# Design review: an antibody Fv against quinol monooxygenase YgiN

The target was quinol monooxygenase YgiN from Microbacteriaceae.

Target sequence: MAHAAIVEFRLDPARLDEAESVFDEMLETTRAFEGCERLDWFVDRDDPACWTLYEEWSSWEAEQAYRDYRSSEGAVPALGALLAGPPRLVRLESVRR

Starting Fv, with its heavy (H:) and light (L:) chains each numbered sequentially: VH: QVQLQESGPGLVKPSETLSLTCTVSGFSVSGRKWHWVRQAPGKGLEWLGVIGSRGKTHYNTPFTSRLTISVDTSKNQFSLKLSSVTAADTAVYYCARSRDFVFIHWGQGTLVTVSS VL: EIVLTQSPDFQSVTPKEKVTITCRASQSVGFGLHWYQQKPDQSPKLLIKHASTLESGIPSRFSGSGSGTDFTLTINSLEAEDAATYYCQQKYGNPVTFGQGTKLEIK

Modelled complex:
Amino acid sequence: MAHAAIVEFRLDPARLDEAESVFDEMLETTRAFEGCERLDWFVDRDDPACWTLYEEWSSWEAEQAYRDYRSSEGAVPALGALLAGPPRLVRLESVRR
Amino acid sequence: QVQLQESGPGLVKPSETLSLTCTVSGFSVSGRKWHWVRQAPGKGLEWLGVIGSRGKTHYNTPFTSRLTISVDTSKNQFSLKLSSVTAADTAVYYCARSRDFVFIHWGQGTLVTVSS
Amino acid sequence: EIVLTQSPDFQSVTPKEKVTITCRASQSVGFGLHWYQQKPDQSPKLLIKHASTLESGIPSRFSGSGSGTDFTLTINSLEAEDAATYYCQQKYGNPVTFGQGTKLEIK
């Protein structure tokens, strides 16, 4: 059973190169985090400042442990300065197969 | 165990290009961030630049016109070229791996002397 | 560019003493401050990450504290092998910067 999440980011359009560098480093750790099974990074085709992560986790406990890490010792101090608004986290459940 | 080892000429003439290679063992060079850091004799650490997991580079401002960092996945290596060197470029050069904005692995360092 | 200023530049120390080294950032780095030890003729070694998290394999006599602009590295009971130069480091973005270093020598 896939534990899927989407994270949507609105970035400062003037600082996309900086944001790309920060995401590149941050997501290396995310991909290696215990329980992370898939991480895809997308850019909105019509808005280069809107980025989306699609994530799959082995359990909701693993996903929560990752969020806790990013809220504490794993915080990414450079990320906040690059955002044009708060990220949107959506945790997904399968409707039907 | 992950190991990083710098290699290259220990002596470079002024105005020439300093060229170093870091050989990565026990770990794939692909999908990771790789840095060069140097330390002039008796001085502190100076970050030179990074190549990211997708091959994008970022160089410290004084080096943007002279520095090239690249990856060779077939040899599991990454390298540094620093053009137009002067005596001020004499230093121990370290390769390093970062994870989550921290340098978790360092090479042993190699001294490069710029002299006639 | 974020400048990191360490204090002191040099300290002569006696085994078993408690030693405190500070690092001050020119602007806030949150918890994004890390500490390295460099022994003579060796490469740097990570001690403390994210201000206070001890790296695996590092003795518990080392600890870190602080946030924002003011950070401290503490060695609670100094051992002779702790004679080294200590650096703080930040990567709030590029460029990465290090403090100028604090050298500890045994009396």

All structures and binding effects were predicted from modelled interfaces, and none was measured.

## CDR-H3 and CDR-H1

The first candidate put tyrosine in place of H:Phe101 in CDR-H3. The starting design had no reliable pose on the target, so the phenylalanine had no contacts to assign. The predicted effect on binding was unfavorable. The variant also lacked a reliable pose, leaving no contacts to explain the cost of the added hydroxyl. The starting design remained the parent, the best design so far and the basis for the next swap.

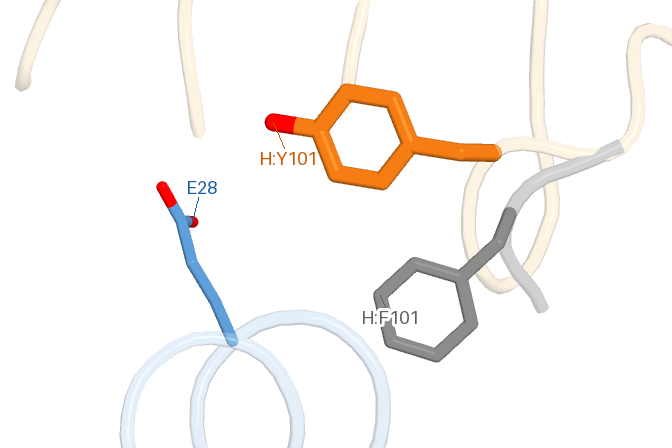
Tyrosine (orange) in place of H:Phe101 (gray), with target Glu28 (blue) and the old binder laid onto the new pose. The close-ups each come from a single predicted structure, whose polar contacts are dashed; the text counts only contacts that most of the models share.

Next came isoleucine in place of H:Lys33 in CDR-H1, another residue without assignable contacts. Predicted affinity went up, and this candidate became the parent. The Fv now had a defined pose, with H:Ile33 resting against Asp24 and Glu25 on a target helix. Lysine might seem the natural partner for two acids, but the position probably needed a compact, branched side chain that could lie against their carbon atoms.

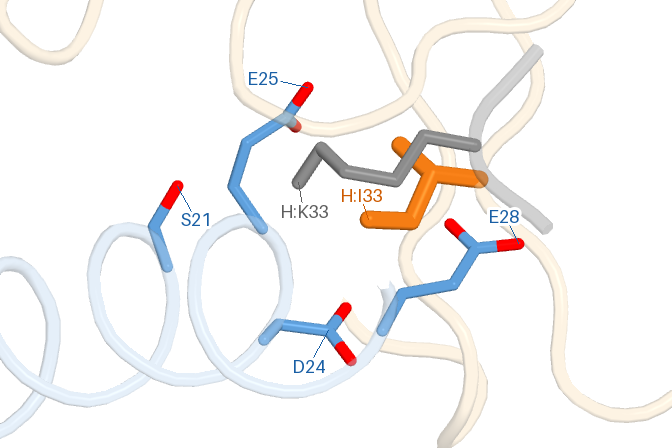
Isoleucine in place of H:Lys33, with target Ser21, Asp24, Glu25 and Glu28.

A double swap in CDR-H3 put lysine in place of H:Arg99 and threonine in place of H:Asp100. The arginine lay against target Glu28 and made a backbone hydrogen bond to Glu25. The aspartate made backbone hydrogen bonds to target Glu25 and Thr29, further hydrogen bonds to Thr29 and Tyr69, and a salt bridge with Arg70, while also packing against Thr29. The variant was predicted to be a far worse binder than the parent and was dropped. It could no longer be placed reliably. Disruption of the aspartate's network was a plausible cause, although this candidate did not separate the two swaps.

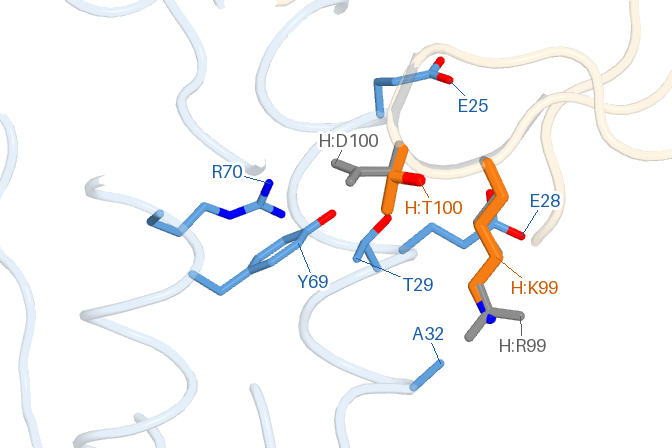
Lysine in place of H:Arg99 and threonine in place of H:Asp100, laid onto the parent's pose, with target Glu25, Glu28, Thr29, Ala32, Tyr69 and Arg70.

Histidine in place of H:Asp100 changed only the residue that linked target Glu25, Thr29, Tyr69 and Arg70. Following this swap, the Fv was expected to bind far less tightly, and the parent stood. Again no dependable pose emerged. Histidine can form hydrogen bonds, but its ring is bulkier and lacks the negative charge that probably suited Arg70.

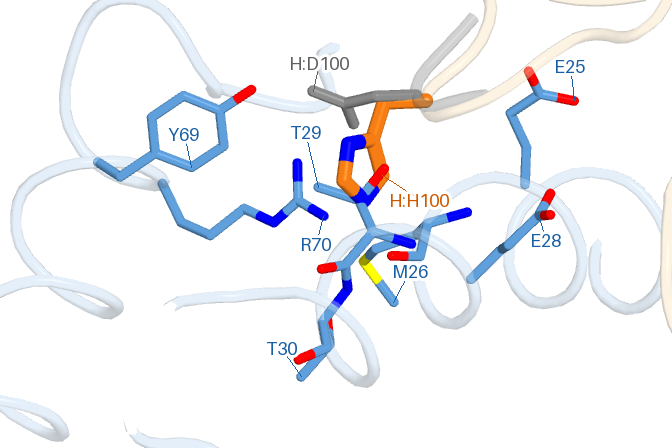
Histidine in place of H:Asp100, laid onto the parent's pose, with target Glu25, Met26, Glu28, Thr29, Thr30, Tyr69 and Arg70.

Serine in place of H:Asp100 brought a small polar side chain to the same network. Its effect on binding was evaluated, and the prediction was strongly unfavorable, so the aspartate stayed. This variant had no settled pose either. Bulk alone could not account for both the serine and histidine results, which suggested that the carboxylate itself mattered, accepting hydrogen bonds while pairing with target Arg70.

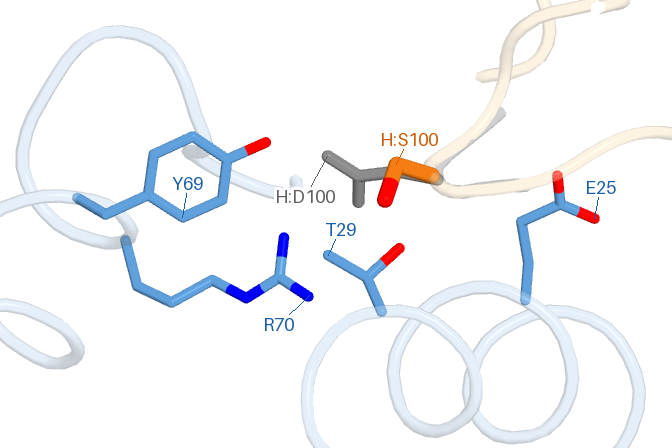
Serine in place of H:Asp100, laid onto the parent's pose, with target Glu25, Thr29, Tyr69 and Arg70.

## CDR-L1 and the target loop around Glu73

The next candidate carried serine in place of L:Phe31, whose ring lay against target Ser72 and Glu73. Computed affinity rose, and the swap was carried forward. The serine only grazed target Ala75 and Pro77, and L:His50 lost a hydrogen bond to target Tyr69. These contacts did not explain the gain, though a smaller residue may have let the light chain sit more easily beside the target loop.

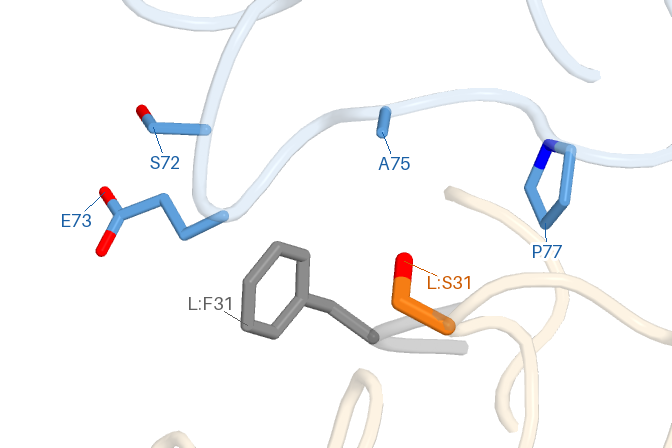
Serine in place of L:Phe31, with target Ser72, Glu73, Ala75 and Pro77.

## The heavy chain along the acidic helix

Lysine in place of H:Arg97 altered a CDR-H3 residue that formed a salt bridge with target Glu28. The variant was modelled as a better binder and became the parent. Lysine kept the salt bridge, while H:His58 gained a hydrogen bond to target Ser21 and H:Arg99 lost its backbone bond to Glu25. The slimmer cation may have allowed a better fit along the helix without giving up the charge pair.

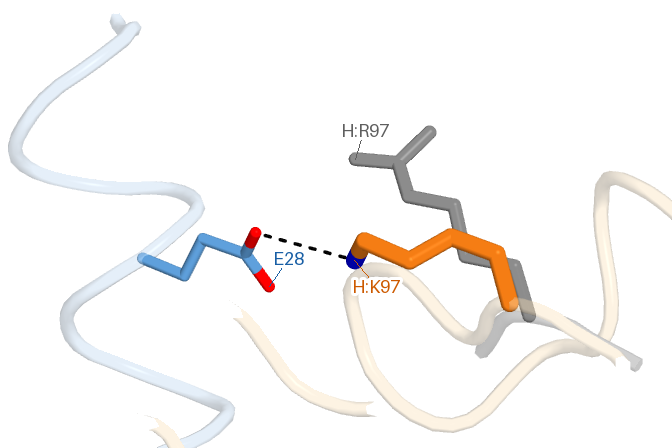
Lysine in place of H:Arg97, with target Glu28.

In CDR-H2, asparagine was put in place of H:Ser53, which held target Asp24 through both backbone and side-chain hydrogen bonds. With this swap, the Fv was predicted to bind far less tightly, and the serine was retained. Asparagine made only glancing contact with target Asp24 and Arg31. H:Lys56 gained a salt bridge with target Glu20 and H:Ile33 a backbone bond to Glu28, but the H:His58 bond to Ser21 and light-chain contacts with Glu73 disappeared. The longer side chain probably could not fit the close spacing at Asp24.

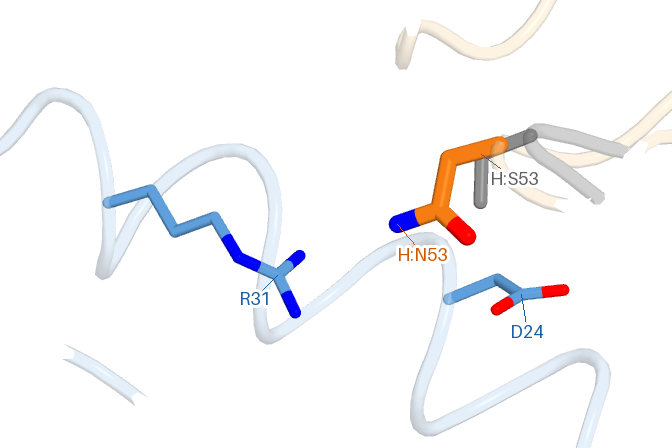
Asparagine in place of H:Ser53, with target Asp24 and Arg31.

## CDR-L1 and CDR-H3 near target Val76 and Pro77

Aspartate in place of L:Gly32 added a side chain where the glycine had just brushed target Pro77. The computed call on binding was strongly unfavorable, and the parent was kept. No trustworthy pose remained to show why. Crowding, strain in the binder loop or repulsion from an already acidic target surface could each have contributed.

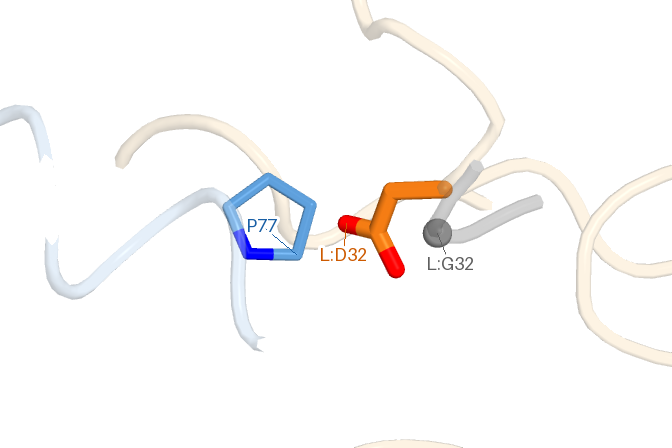
Aspartate in place of L:Gly32, with target Pro77.

Methionine in place of L:Val29 changed another residue at the fringe of target Pro77. Predicted affinity was essentially flat, and the swap was not adopted. Methionine made equally little contact. H:Arg99 regained its backbone bond to target Glu25, while hydrogen bonds from L:Thr53 to Glu73 and from L:Tyr92 to the Pro77 backbone were lost. The position seemed to contribute little directly with either hydrophobic residue.

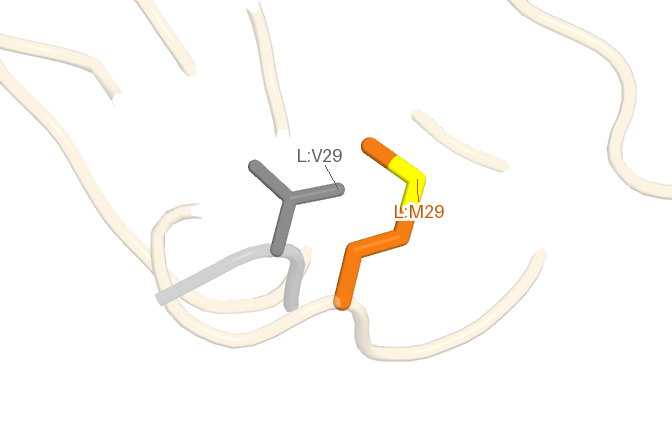
Methionine in place of L:Val29, with no target residue close enough to be drawn.

In CDR-H3, lysine was put in place of H:Phe101. The phenylalanine nestled among target Val22, Glu25, Met26 and Val76 and made a backbone hydrogen bond to Glu25. The variant was predicted to be a far worse binder than the parent and was set aside. It had no well-defined pose. Despite the nearby Glu25, this patch between helix and loop was largely nonpolar, so lysine probably sacrificed the ring's packing and brought in a charge that was costly to bury.

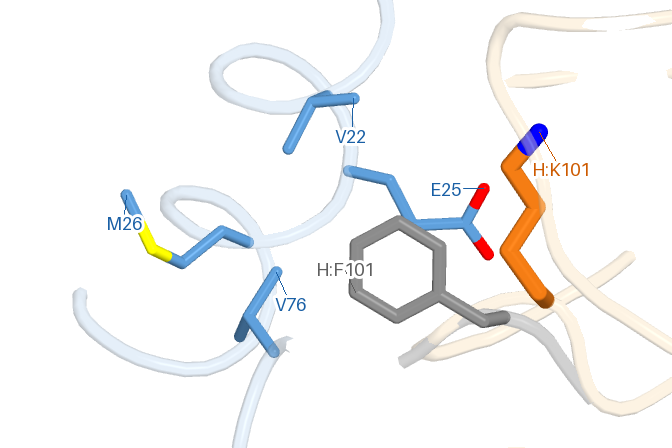
Lysine in place of H:Phe101, laid onto the parent's pose, with target Val22, Glu25, Met26 and Val76.

Asparagine in place of L:Gly30 replaced a CDR-L1 residue that scarcely reached target Pro77. After the swap, the Fv was expected to bind about as tightly as the parent, which stayed in place. Asparagine lay against Pro77 and hydrogen-bonded to its backbone, and H:Arg32 and H:Ile33 gained contact with target Glu28. However, L:Tyr92 lost its own bond to Pro77, and L:His50 and L:Thr53 let go of target Glu73. The gains and losses apparently cancelled.

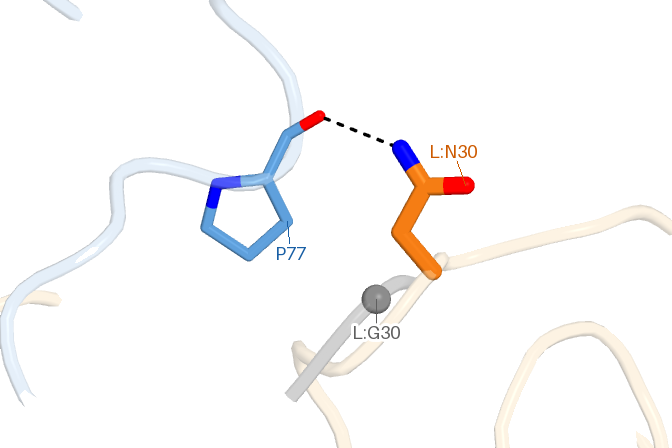
Asparagine in place of L:Gly30, with target Pro77.

## CDR-L2 and CDR-L3 at target Glu73 and Glu25

One candidate combined valine in place of L:Thr53 with tyrosine in place of L:Lys91. The threonine hydrogen-bonded to target Glu73, and the lysine lay along Glu25 and formed a salt bridge with it. The pair's predicted effect on binding was favorable, and both swaps entered the parent. L:Val53 now rested against Glu73 and L:Tyr91 against Glu25, while L:Tyr92 lost its bond to the target's Pro77 backbone. Polar pairs must repay the cost of shedding water, so packing may have been worth more here, but neither swap could be credited alone.

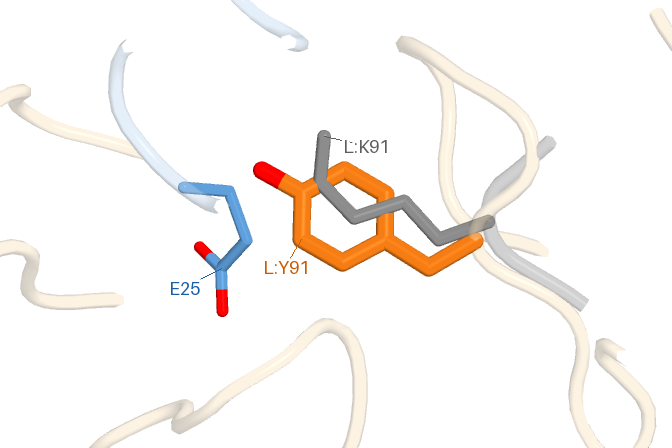
Tyrosine in place of L:Lys91, with target Glu25.

## The heavy-chain loops and CDR-L3 around the target helices

Alanine in place of H:Gly52 added a methyl group to a CDR-H2 residue in marginal contact with target Asp24. Modelled affinity fell sharply, and the glycine stayed. Alanine's contact was just as marginal, but H:Asp100 lost its backbone bond to target Thr29 and its packing against Tyr69. The local contacts did not explain so large a drop. Glycine may have permitted a loop shape on which the wider fit depended.

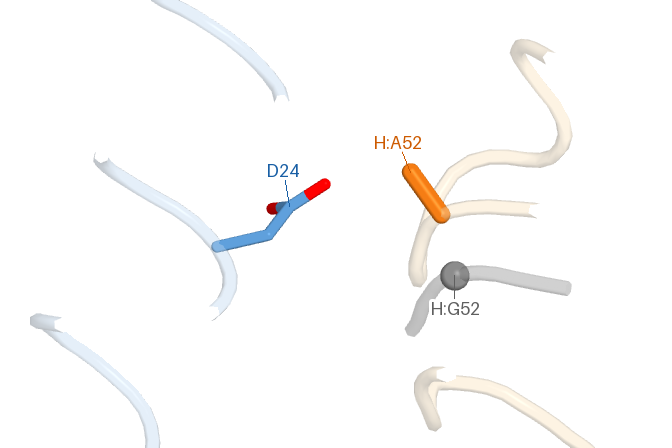
Alanine in place of H:Gly52, with target Asp24.

Leucine in place of H:Arg99 came together with tryptophan in place of L:Tyr92. In this parent, the arginine only skimmed target Glu25 and Thr29, and the tyrosine sat against Pro77 and Ala78. The variant was computed to be a worse binder, and neither swap was kept. Leucine met target Glu28, and tryptophan retained the tyrosine's partners. H:Arg32 gained a salt bridge with Glu28, but H:Asp100 lost its packing against target Tyr69. That disturbance may have mattered, though the responsible swap was not isolated.

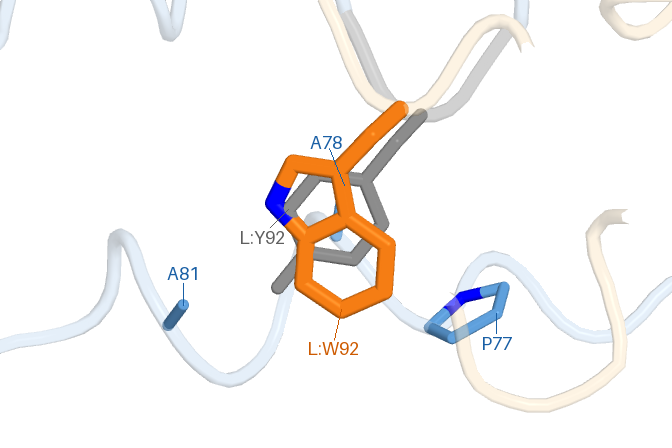
Tryptophan in place of L:Tyr92, with target Pro77, Ala78 and Ala81.

Another pair put valine in place of H:Ile33 and leucine in place of H:Arg54. The isoleucine spanned target Asp24, Glu25 and Glu28, while the arginine formed salt bridges with Glu20 and Asp24 and leaned on Trp41. Following these swaps, the Fv was predicted to bind less tightly, and the parent stood. Valine reached only Asp24, and leucine hardly met Glu20. H:Arg32 gained a salt bridge with Glu28, but H:Asp100 and H:Phe101 each lost part of their contacts. Both the shorter reach and the missing charge were plausible causes.

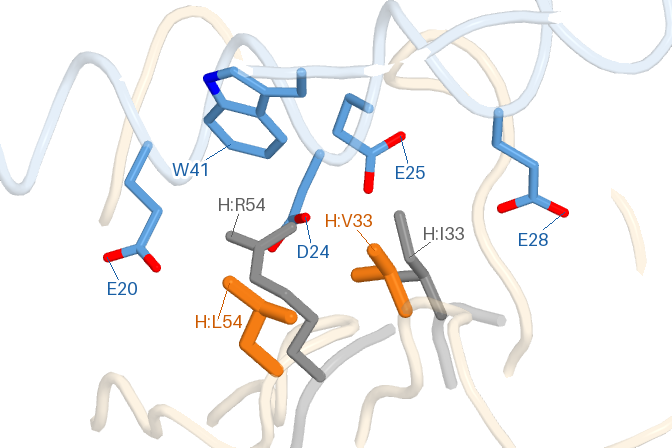
Valine in place of H:Ile33 and leucine in place of H:Arg54, with target Glu20, Asp24, Glu25, Glu28 and Trp41.

Alanine in place of H:Ile33 changed only the residue lying across target Asp24, Glu25 and Glu28. The call on predicted binding was strongly unfavorable, so isoleucine was retained. The pose shifted: the alanine and H:Val50 met target Ser21, and H:Arg54 and H:Gly55 made backbone bonds to Glu20. The contacts of H:Arg54 with Trp41, H:Lys56 with Asp17 and H:His58 with Ser21 were lost. Isoleucine's nonpolar bulk probably helped hold the heavy chain in register on the helix.

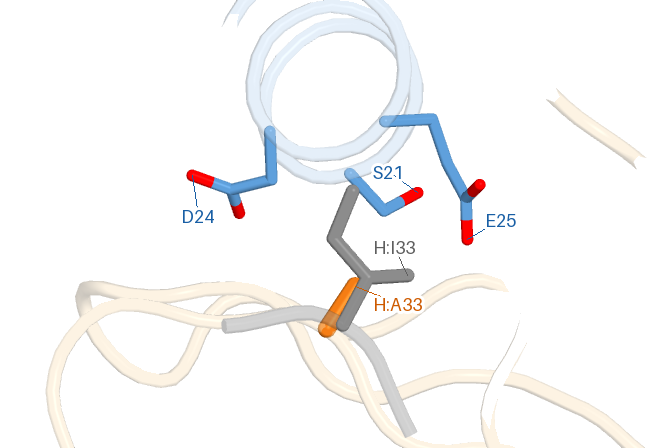
Alanine in place of H:Ile33, with target Ser21, Asp24 and Glu25 and the old binder laid onto the new pose.

Tyrosine in place of L:Asn94 changed a CDR-L3 residue that hydrogen-bonded to target Ser21. Predicted affinity went down, and the swap was not kept. The ring rested on Ser21 without the hydrogen bond. L:Tyr91 gained a hydrogen bond to target Glu25, but H:Asp100 lost its backbone bond to Thr29 and its packing against Tyr69. A compact amide likely suited the serine hydroxyl better than a large ring did.

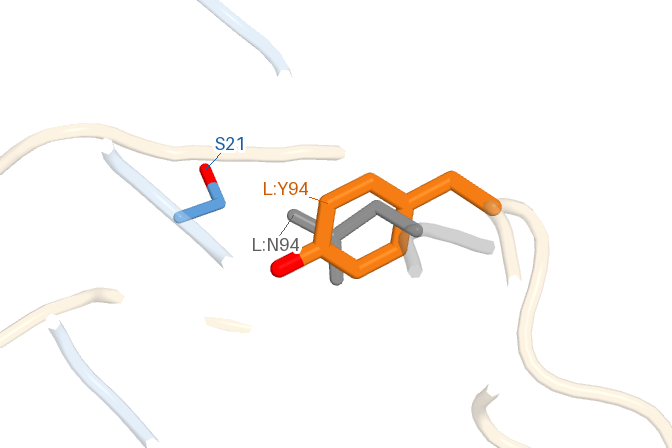
Tyrosine in place of L:Asn94, with target Ser21.

## The whole interface

The best design overall carried H:Ile33, H:Lys97, L:Ser31, L:Val53 and L:Tyr91. It was predicted to bind far better than the starting design, and its interface was modelled with confidence.

Its sequence: VH: QVQLQESGPGLVKPSETLSLTCTVSGFSVSGRIWHWVRQAPGKGLEWLGVIGSRGKTHYNTPFTSRLTISVDTSKNQFSLKLSSVTAADTAVYYCAKSRDFVFIHWGQGTLVTVSS VL: EIVLTQSPDFQSVTPKEKVTITCRASQSVGSGLHWYQQKPDQSPKLLIKHASVLESGIPSRFSGSGSGTDFTLTINSLEAEDAATYYCQQYYGNPVTFGQGTKLEIK

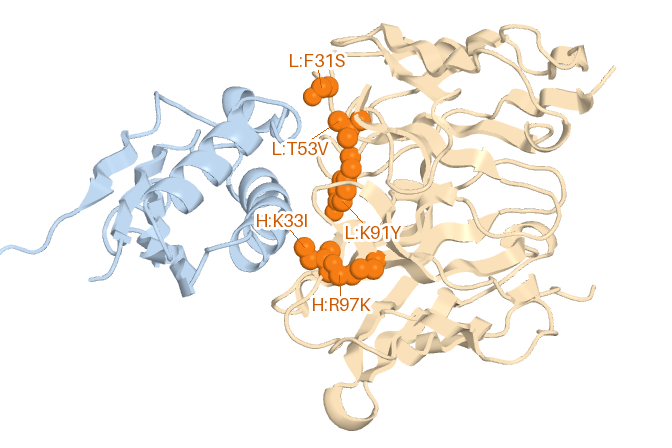
The whole final complex, with the target in pale blue, the binder in pale orange and the side chains that differ from the start as orange spheres.

The predictions favored a binder anchored by neighboring CDR-H3 residues. H:Asp100 supplied a short carboxylate for target Thr29, Tyr69 and Arg70, and H:Phe101 supplied a nonpolar ring for Val22, Met26 and Val76. Every candidate that replaced either fared worse.

Along the target's acidic helix, the favored design placed its positive charges selectively: H:Lys56 at Asp17, H:Arg54 at Glu20 and Asp24, and H:Lys97 at Glu28, where lysine was preferred to arginine. Nearby acids did not always call for a cation, since H:Ile33 outperformed lysine as well as alanine. The predictions also favored small residues beside target Asp24, namely H:Gly52 and the hydrogen-bonding H:Ser53, and a compact polar partner for Ser21 in L:Asn94, alongside H:His58.

Elsewhere on the light chain, they favored the small L:Ser31 near the target loop and, as a pair, L:Val53 and L:Tyr91 against target Glu73 and Glu25, with L:Tyr92 covering Pro77 and Ala78. They argued against removing the charge of H:Asp100, making H:Phe101 more polar, shrinking H:Ile33, enlarging H:Gly52 or H:Ser53, and putting an acid in place of L:Gly32. New contacts were a poor guide to predicted binding unless weighed against those lost elsewhere.